A protein surface made mostly of loops, with polar and charged groups interspersed among methionines and aromatic rings, poses a double problem: a binder must cover the greasy patches without stranding the polar atoms beside them. The site considered here was such a surface, on a blue (type 1) copper domain-containing protein from Alphaproteobacteria, and the binder was a nanobody. All structures and binding outcomes described here were computed, and none was measured.

Target sequence: MFLDRRTVTAMLVGLGFSGRAAWAQGKTVDVSMAQSPKMRFVPETVTVKAGDTVKWTNPHNISHTVTFDPSKAATAANAALPAGVEPFDSGAVEEEGTFSHTFTVKGTYKYVCAYHEAMGMVGTVIVT

Starting nanobody, numbered sequentially along the chain: EVQLVESGGGLVQAGGSLRLSCVASGIIDDSKEVAWYRQPPGNERDWVATIFDTLTFYADSVKGRFTVSRDNAKNTLYLQMNSLEPEDTATYYCWDMSDSIWGQGTLVTVSS

Predicted starting complex, target first:
């Protein structure tokens, strides 16, 4: 006879279930830009699954970059990318700044701080 | 734009010491990151040492023999080089990690 609140109530119960299932997304892995005992990425190597995000944080007043671009590295092999991946770069990451990137193509990604590569400030992301 | 002028190079016997100076045309204080580089004859520039505020960093090849320091009152950076080896022969440069230009450098020759 009347299609009213009872039908709406049943649909609202269905919404509760979808909320629990909808957020199976990739993990975020943190990397810090440290300066003691030397300027470096901590951890230097991280392993993530395709769909995971890496977040770089600079807690210090020395600027850094996260440079996945062989043409911007002093040694191209320090910023080598998997085949078919286009280069990318954070630009300057200043004090309290962050850079995040979601990795979707499997392989080994090498990167540098373009300012401090000569001091050994390099890193690796392994995407499985 | 900050210009940096290196001095104090020369000919020295192996095992000897030299102190290099780097004088800036602008203000170089604790907030500036400054590095020493060297270019051996016929080779690329290599990083030697960096100073930022109270933090100092050294290439493995010079650690324990070289000391970088700053005198803010004189607007001058120093590289104290001890226990010099023939492999330390190079033109030495200082470099402000901000947007400075490479200068002429100062030549250090270490004879055996």
């Amino acid at each position: 006879m009347f299609l009213d609140r009872r039908t709406v109530t049943a649909m609202l119960v269905g919404l509760g279930f979808s909320g629990r299932a909808a957020w199976a997304q990739g993990k975020t892995v943190d990397v810090s830009m440290a300066q003691s005992p030397k300027m470096r990425f901590v951890p230097e190597t991280v392993t993530v699954k395709a769909g995971d995000t890496v977040k770089w944080t600079n807690p210090h007043n020395i600027s850094h970059t996260v440079t996945f671009d062989p043409s911007k590295a002093a040694t191209a092999a320090n910023a080598a990318l998997p085949a078919g991946v286009e280069p990318f770069d954070s630009g300057a990451v200043e004090e309290e700044g962050t850079f995040s990137h979601t990795f979707t193509v499997k392989g080994t990604y090498k990167y540098v701080c373009a300012y401090h590569e000569a001091m050994g400030m390099v890193g690796t992301v392994i995407v499985t | 734009e900050v210009q940096l002028v290196e001095s104090g190079g020369g000919l020295v016997q192996a095992g000897g010491s030299l102190r290099l100076s780097c004088v800036a045309s602008g203000i170089i204080d604790d907030s500036k990151e400054v590095a020493w580089y060297r270019q051996p004859p016929g080779n690329e520039r290599d990083w030697v040492a960096t100073i930022f505020d109270t933090l100092t960093f050294y290439a493995d090849s010079v650690k324990g023999r070289f000391t970088v320091s700053r005198d803010n009152a004189k607007n001058t950076l120093y590289l104290q080089m001890n226990s010099l080896e023939p492999e330390d022969t190079a033109t030495y440069y200082c470099w402000d990690m901000s947007d400075s230009i490479w200068g002429q450098g100062t030549l250090v020759t270490v004879s055996s």

In the starting model, the binder's Glu33, in CDR1, hydrogen-bonded to the target's His116. Framework Trp47 lay against the target's helical Ala118 and Met119. From CDR2, Thr50 touched Met119, Phe52 met Asn61 and Ile62, Leu55 met Gln35, and Phe57 rested on Lys38, Met39 and Met119. Each variant was built on, and compared with, the best design so far.

When D53S was introduced, the predicted verdict was impaired binding. Asp53, in CDR2, had no lasting contact with the target, and the serine variant could not be placed reliably. The contacts did not explain the loss.

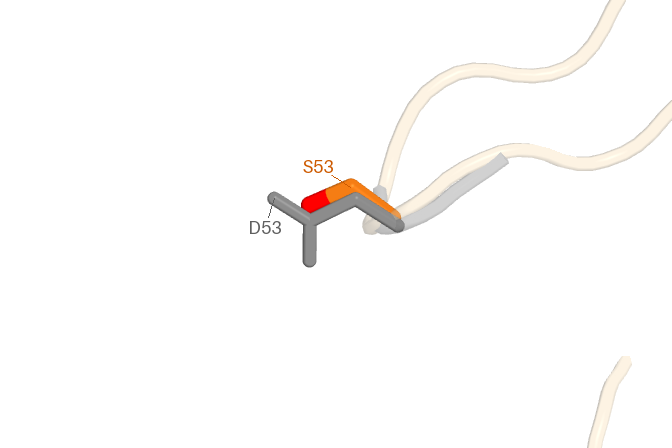
D53S laid onto the earlier pose, with no target residue near enough to draw; close-ups show old side chains in gray, new ones in orange and target residues in blue. Here and below, any dashes link polar atoms that lie close in one sampled model; the text goes by what most predictions agree on, which may be fewer bonds.

Swapping in F52L gave a weaker predicted binder. Phe52 had rested against the target's Asn61 and Ile62, whereas the leucine variant found no dependable binding mode. A smaller, branched side chain may have been a poor substitute for the flat ring.

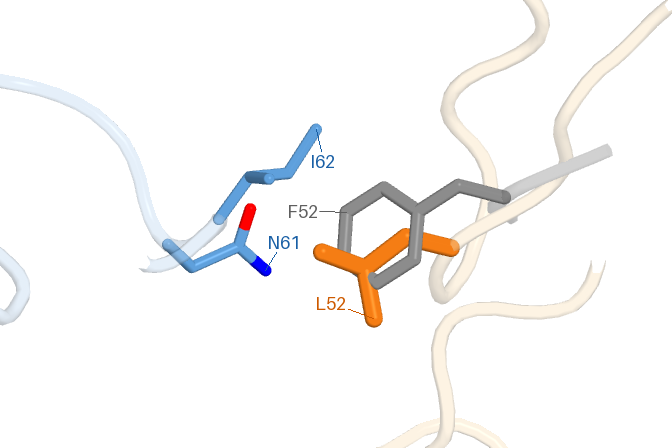
F52L beside the target's Asn61 and Ile62.

Incorporating D99G reduced the predicted affinity. Asp99, in CDR3, had not steadily touched the target, yet the variant's placement became uncertain. Glycine may have loosened the loop, though the contacts offered no explanation.

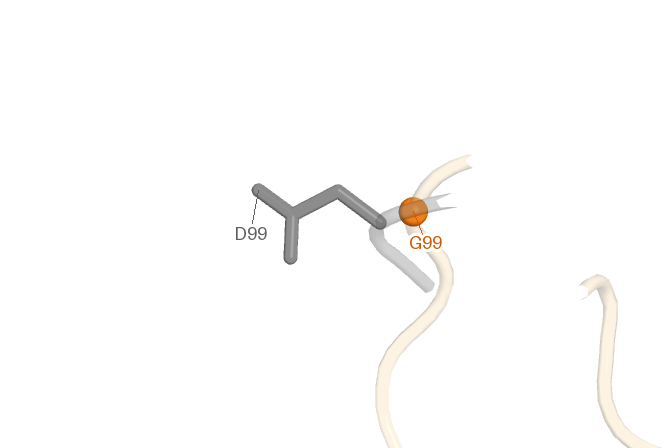
D99G laid onto the earlier pose, with no target residue close enough to draw.

With E33L/F52W, the computed verdict was impairment, and no reliable complex emerged. Leucine could not reproduce Glu33's hydrogen bond to the target's His116, while tryptophan enlarged the ring facing Asn61 and Ile62. Either change could have been responsible.

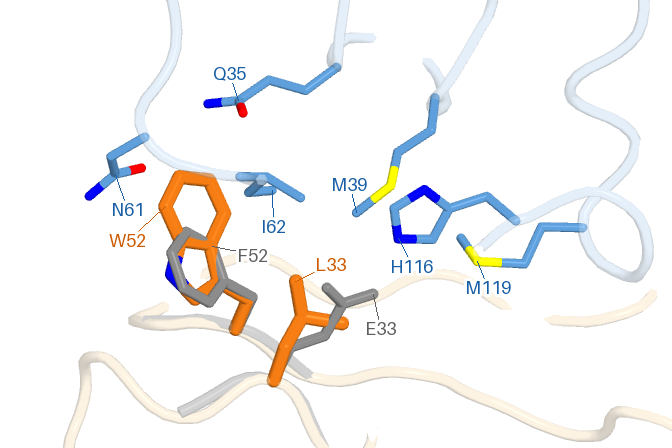
E33L/F52W laid onto the earlier pose, near the target's Asn61, Ile62 and His116.

Swapping in E33V/F52Y left the nanobody a weaker binder in the model, again without a trustworthy orientation. Valine removed the carboxylate that had engaged His116, and tyrosine added a hydroxyl to the ring beside Ile62. Their effects could not be separated.

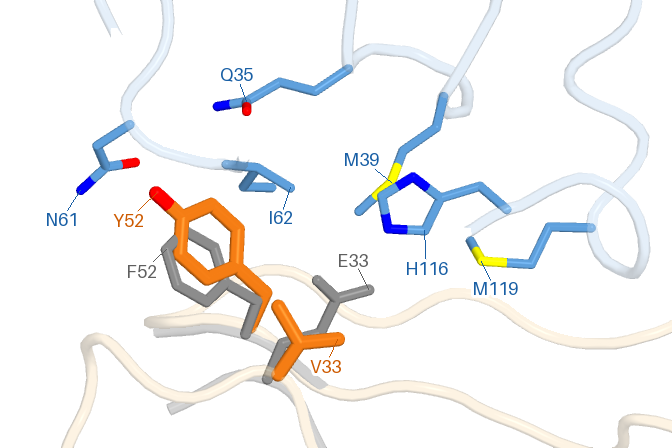
E33V/F52Y laid onto the earlier pose, near the target's Asn61, Ile62 and His116.

Incorporating F57A lowered the expected affinity. Phe57 had covered the target's Lys38, Met39 and Met119, and the alanine variant had no well-defined position. Flexible, polarizable methionines settle well against aromatic rings, and a methyl group probably left them uncovered.

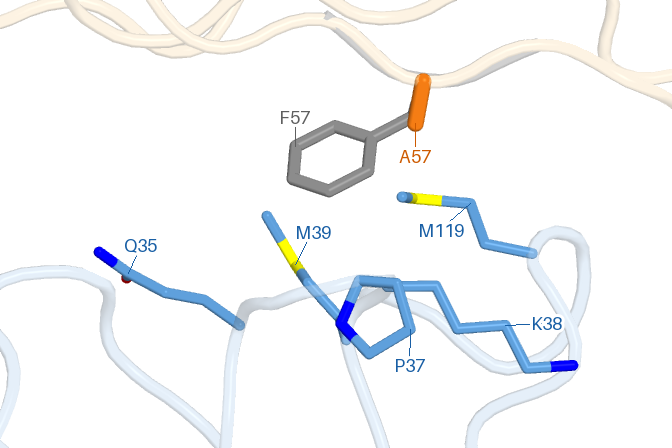
F57A laid onto the earlier pose, with the target's Lys38, Met39 and Met119.

When D30S/F57W was introduced, the predicted verdict was a large improvement, and this became the best design so far. Position 30, in CDR1, made no steady contact before or after. Trp57 kept both methionines, gave up Lys38, reached Gln35 and Ile62, and hydrogen-bonded to the backbone of Gln35. An indole offers both a broad face and an NH donor, a plausible match for this mixed surface, although a contribution from Ser30 could not be excluded.

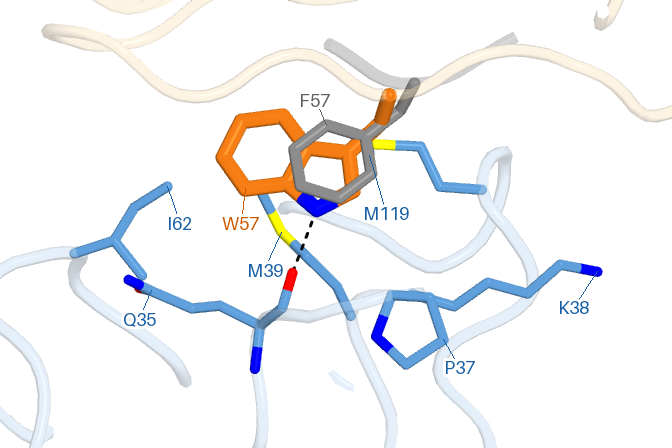
F57W among the target's Gln35, Lys38, Met39, Ile62 and Met119.

Swapping in S98R produced a stronger predicted binder, and the mutation was carried forward. Neither serine nor arginine held a steady contact from this CDR3 position in these models. Attraction to the target's nearby Glu94 might have helped, but that was only an inference.

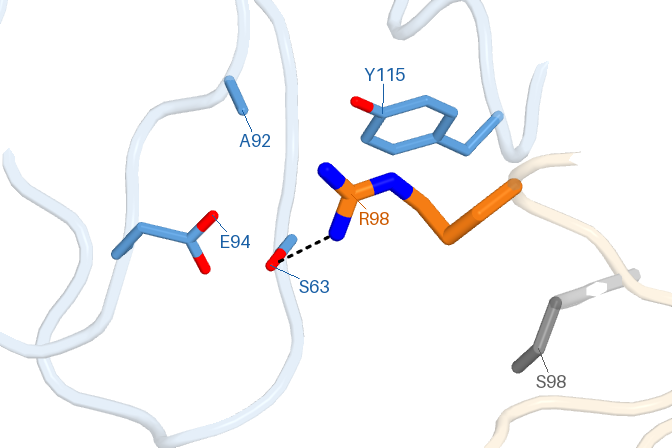
S98R with the target's Ser63, Ala92, Glu94 and Tyr115.

Incorporating T50I/W57H sharply reduced the predicted affinity and left the complex ill defined. Isoleucine added bulk where Thr50 had touched the target's Met119. Histidine could still donate a hydrogen bond, but offered much less surface than Trp57 had spread over Met39, Ile62 and Met119. Neither mutation could be blamed alone.

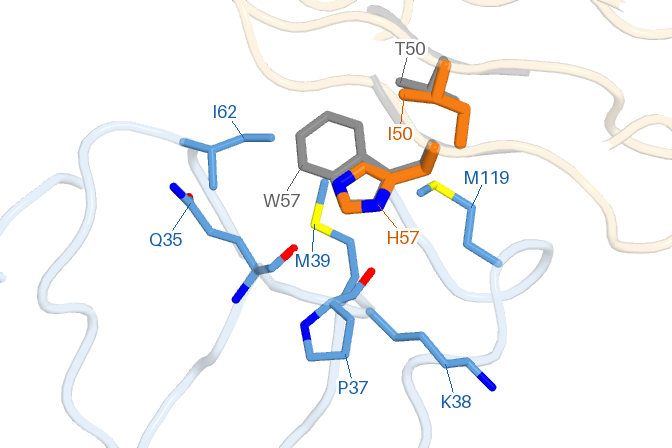
T50I/W57H laid onto the earlier pose, with the target's Gln35, Met39, Ile62 and Met119.

With E33Y, the modelled verdict was severe impairment. In the best design so far, Glu33 lay against the target's Ile62 and His116 and hydrogen-bonded to the latter, whereas the tyrosine variant could not be positioned with confidence. This isolated mutation suggested that a bulky, neutral phenol could not stand in for a slender carboxylate.

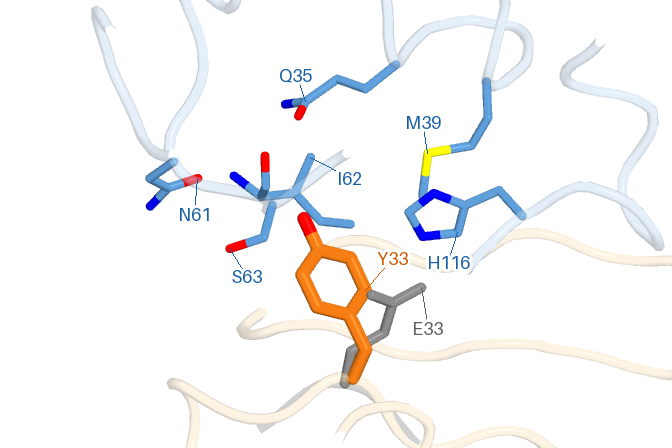
E33Y laid onto the earlier pose, near the target's Ile62 and His116.

Swapping in F52Y/L55Y made a much weaker predicted binder. Tyr52 still met Asn61 and Ile62, but Tyr55 only grazed Gln35, against which Leu55 had rested. The nanobody shifted, and its Tyr37 and Met97 lost their respective contacts with the target's Ala118 and Tyr115. The added bulk in CDR2 may have displaced the wider interface.

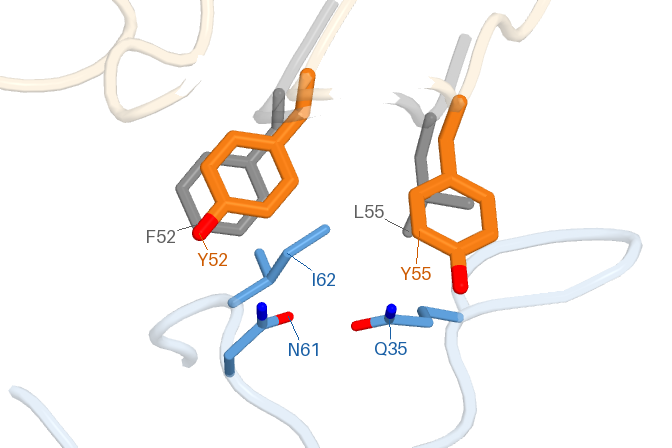
F52Y/L55Y with the target's Gln35, Asn61 and Ile62.

Incorporating W57F/S100N greatly reduced the computed affinity. Phe57 retained Met39, Ile62 and Met119 but lost Gln35, backbone hydrogen bond included, and the binder's Thr50 parted from Met119. Position 100, in CDR3, had no steady contact in either form. The result supported a role for the indole, though the second mutation prevented a clean attribution.

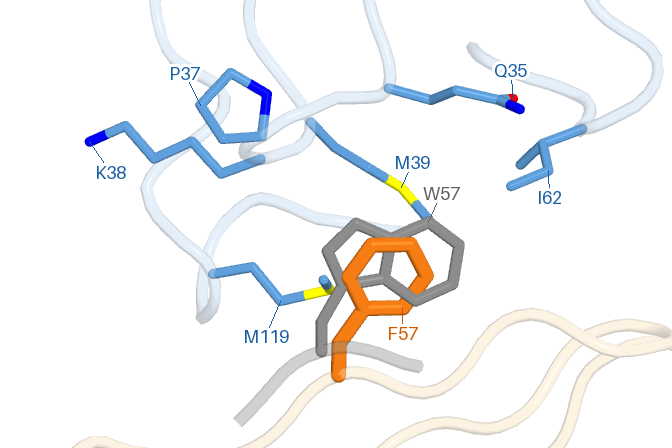
W57F with the target's Gln35, Met39, Ile62 and Met119.

When R98K was introduced, the predicted verdict was essentially no change, and arginine was retained. Neither side chain kept a persistent contact in this comparison. Their equivalence was consistent with a benefit from positive charge near the target's Glu94, rather than from arginine's particular shape.

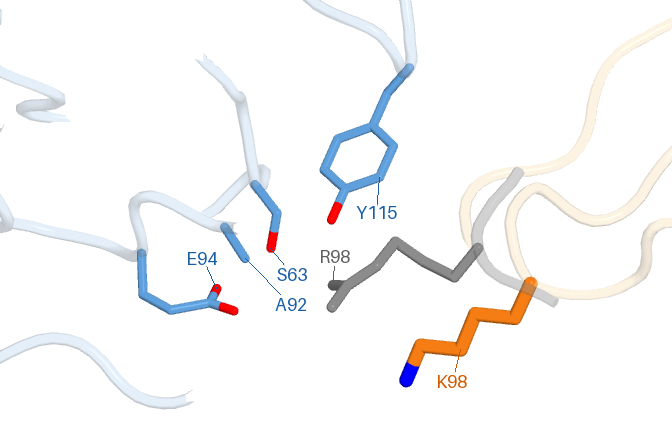
R98K with the target's Ser63, Ala92, Glu94 and Tyr115.

Swapping in V34L yielded a stronger predicted binder, which became the best design so far. Position 34, in CDR1, made no steady target contact either way, and the binder's Met97 actually lost its contact with Tyr115. Leucine may have adjusted the packing beneath the loops, but the interface did not explain the gain.

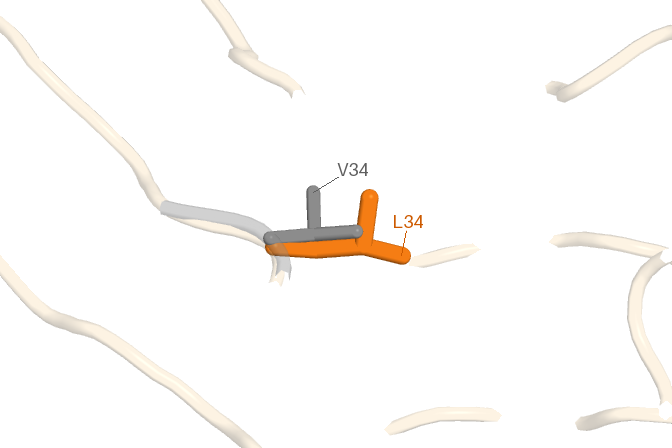
V34L, with no target residue close enough to draw.

Incorporating E33N/L55V cut the expected affinity steeply, leaving no reliable binding mode. Leu55 had by then only brushed the target's Gln35, whereas Glu33 still engaged Ile62 and His116. Shorter, uncharged asparagine was therefore the likelier cause, although valine was not tested alone.

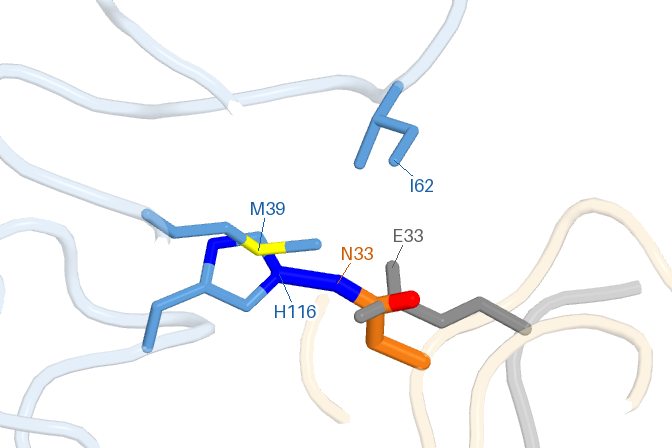
E33N with the target's Met39, Ile62 and His116.

With I28L, the predicted verdict was little or no change, and isoleucine stayed. Neither isomer made a lasting contact from this CDR1 position, so the exchange apparently mattered little to the target.

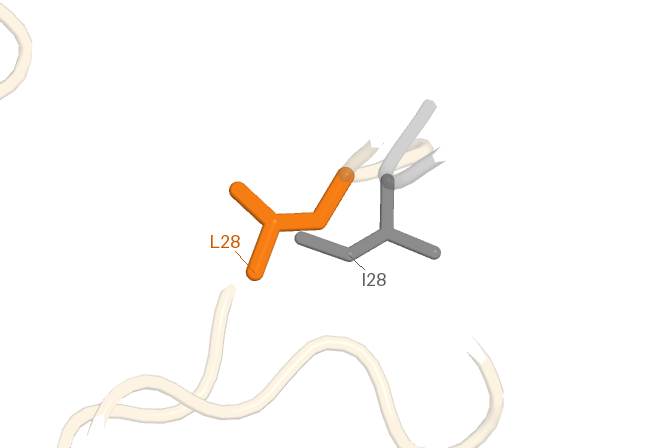
I28L, with no target residue close enough to draw.

The best design overall carried D30S/V34L/F57W/S98R and was predicted to bind far better than the starting nanobody.

Final sequence: EVQLVESGGGLVQAGGSLRLSCVASGIIDSSKELAWYRQPPGNERDWVATIFDTLTWYADSVKGRFTVSRDNAKNTLYLQMNSLEPEDTATYYCWDMRDSIWGQGTLVTVSS

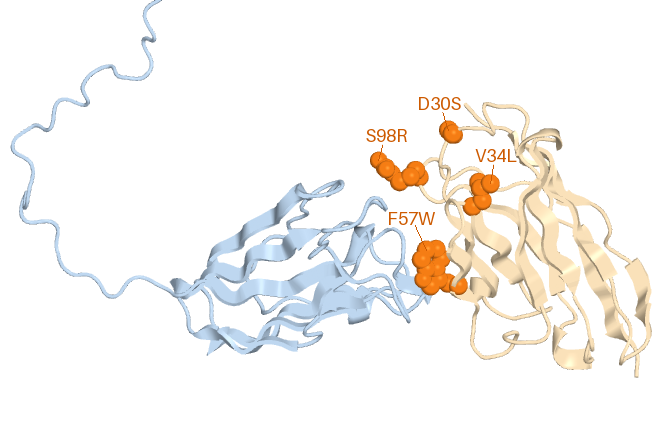
The final complex, with the target in pale blue, the binder in pale orange and side chains differing from the start as orange spheres.

The final interface was modelled with confidence. In it, the binder's Arg98 formed a salt bridge with the target's Glu94 and lay against Ser63 and Tyr115, hydrogen-bonding to both. These contacts had not been steady in the earlier comparisons.

The predictions thus favored a nonpolar core supported by well-placed polar groups. At binder position 57 they favored tryptophan, covering the target's Met39, Ile62 and Met119 while bonding to the Gln35 backbone. They favored phenylalanine at 52 against Asn61 and Ile62, glutamate at 33 for His116, and a long, positively charged side chain at 98 near Glu94. Trp47 and Thr50 completed the cover of the target's helix, though neither was varied alone. Away from direct contact, Leu34 was preferred, and Asp53 and Asp99 were better left in place. The changes to avoid were those that shrank residue 57, replaced Phe52 or removed the carboxylate at 33, since every variant containing one was predicted to bind less well.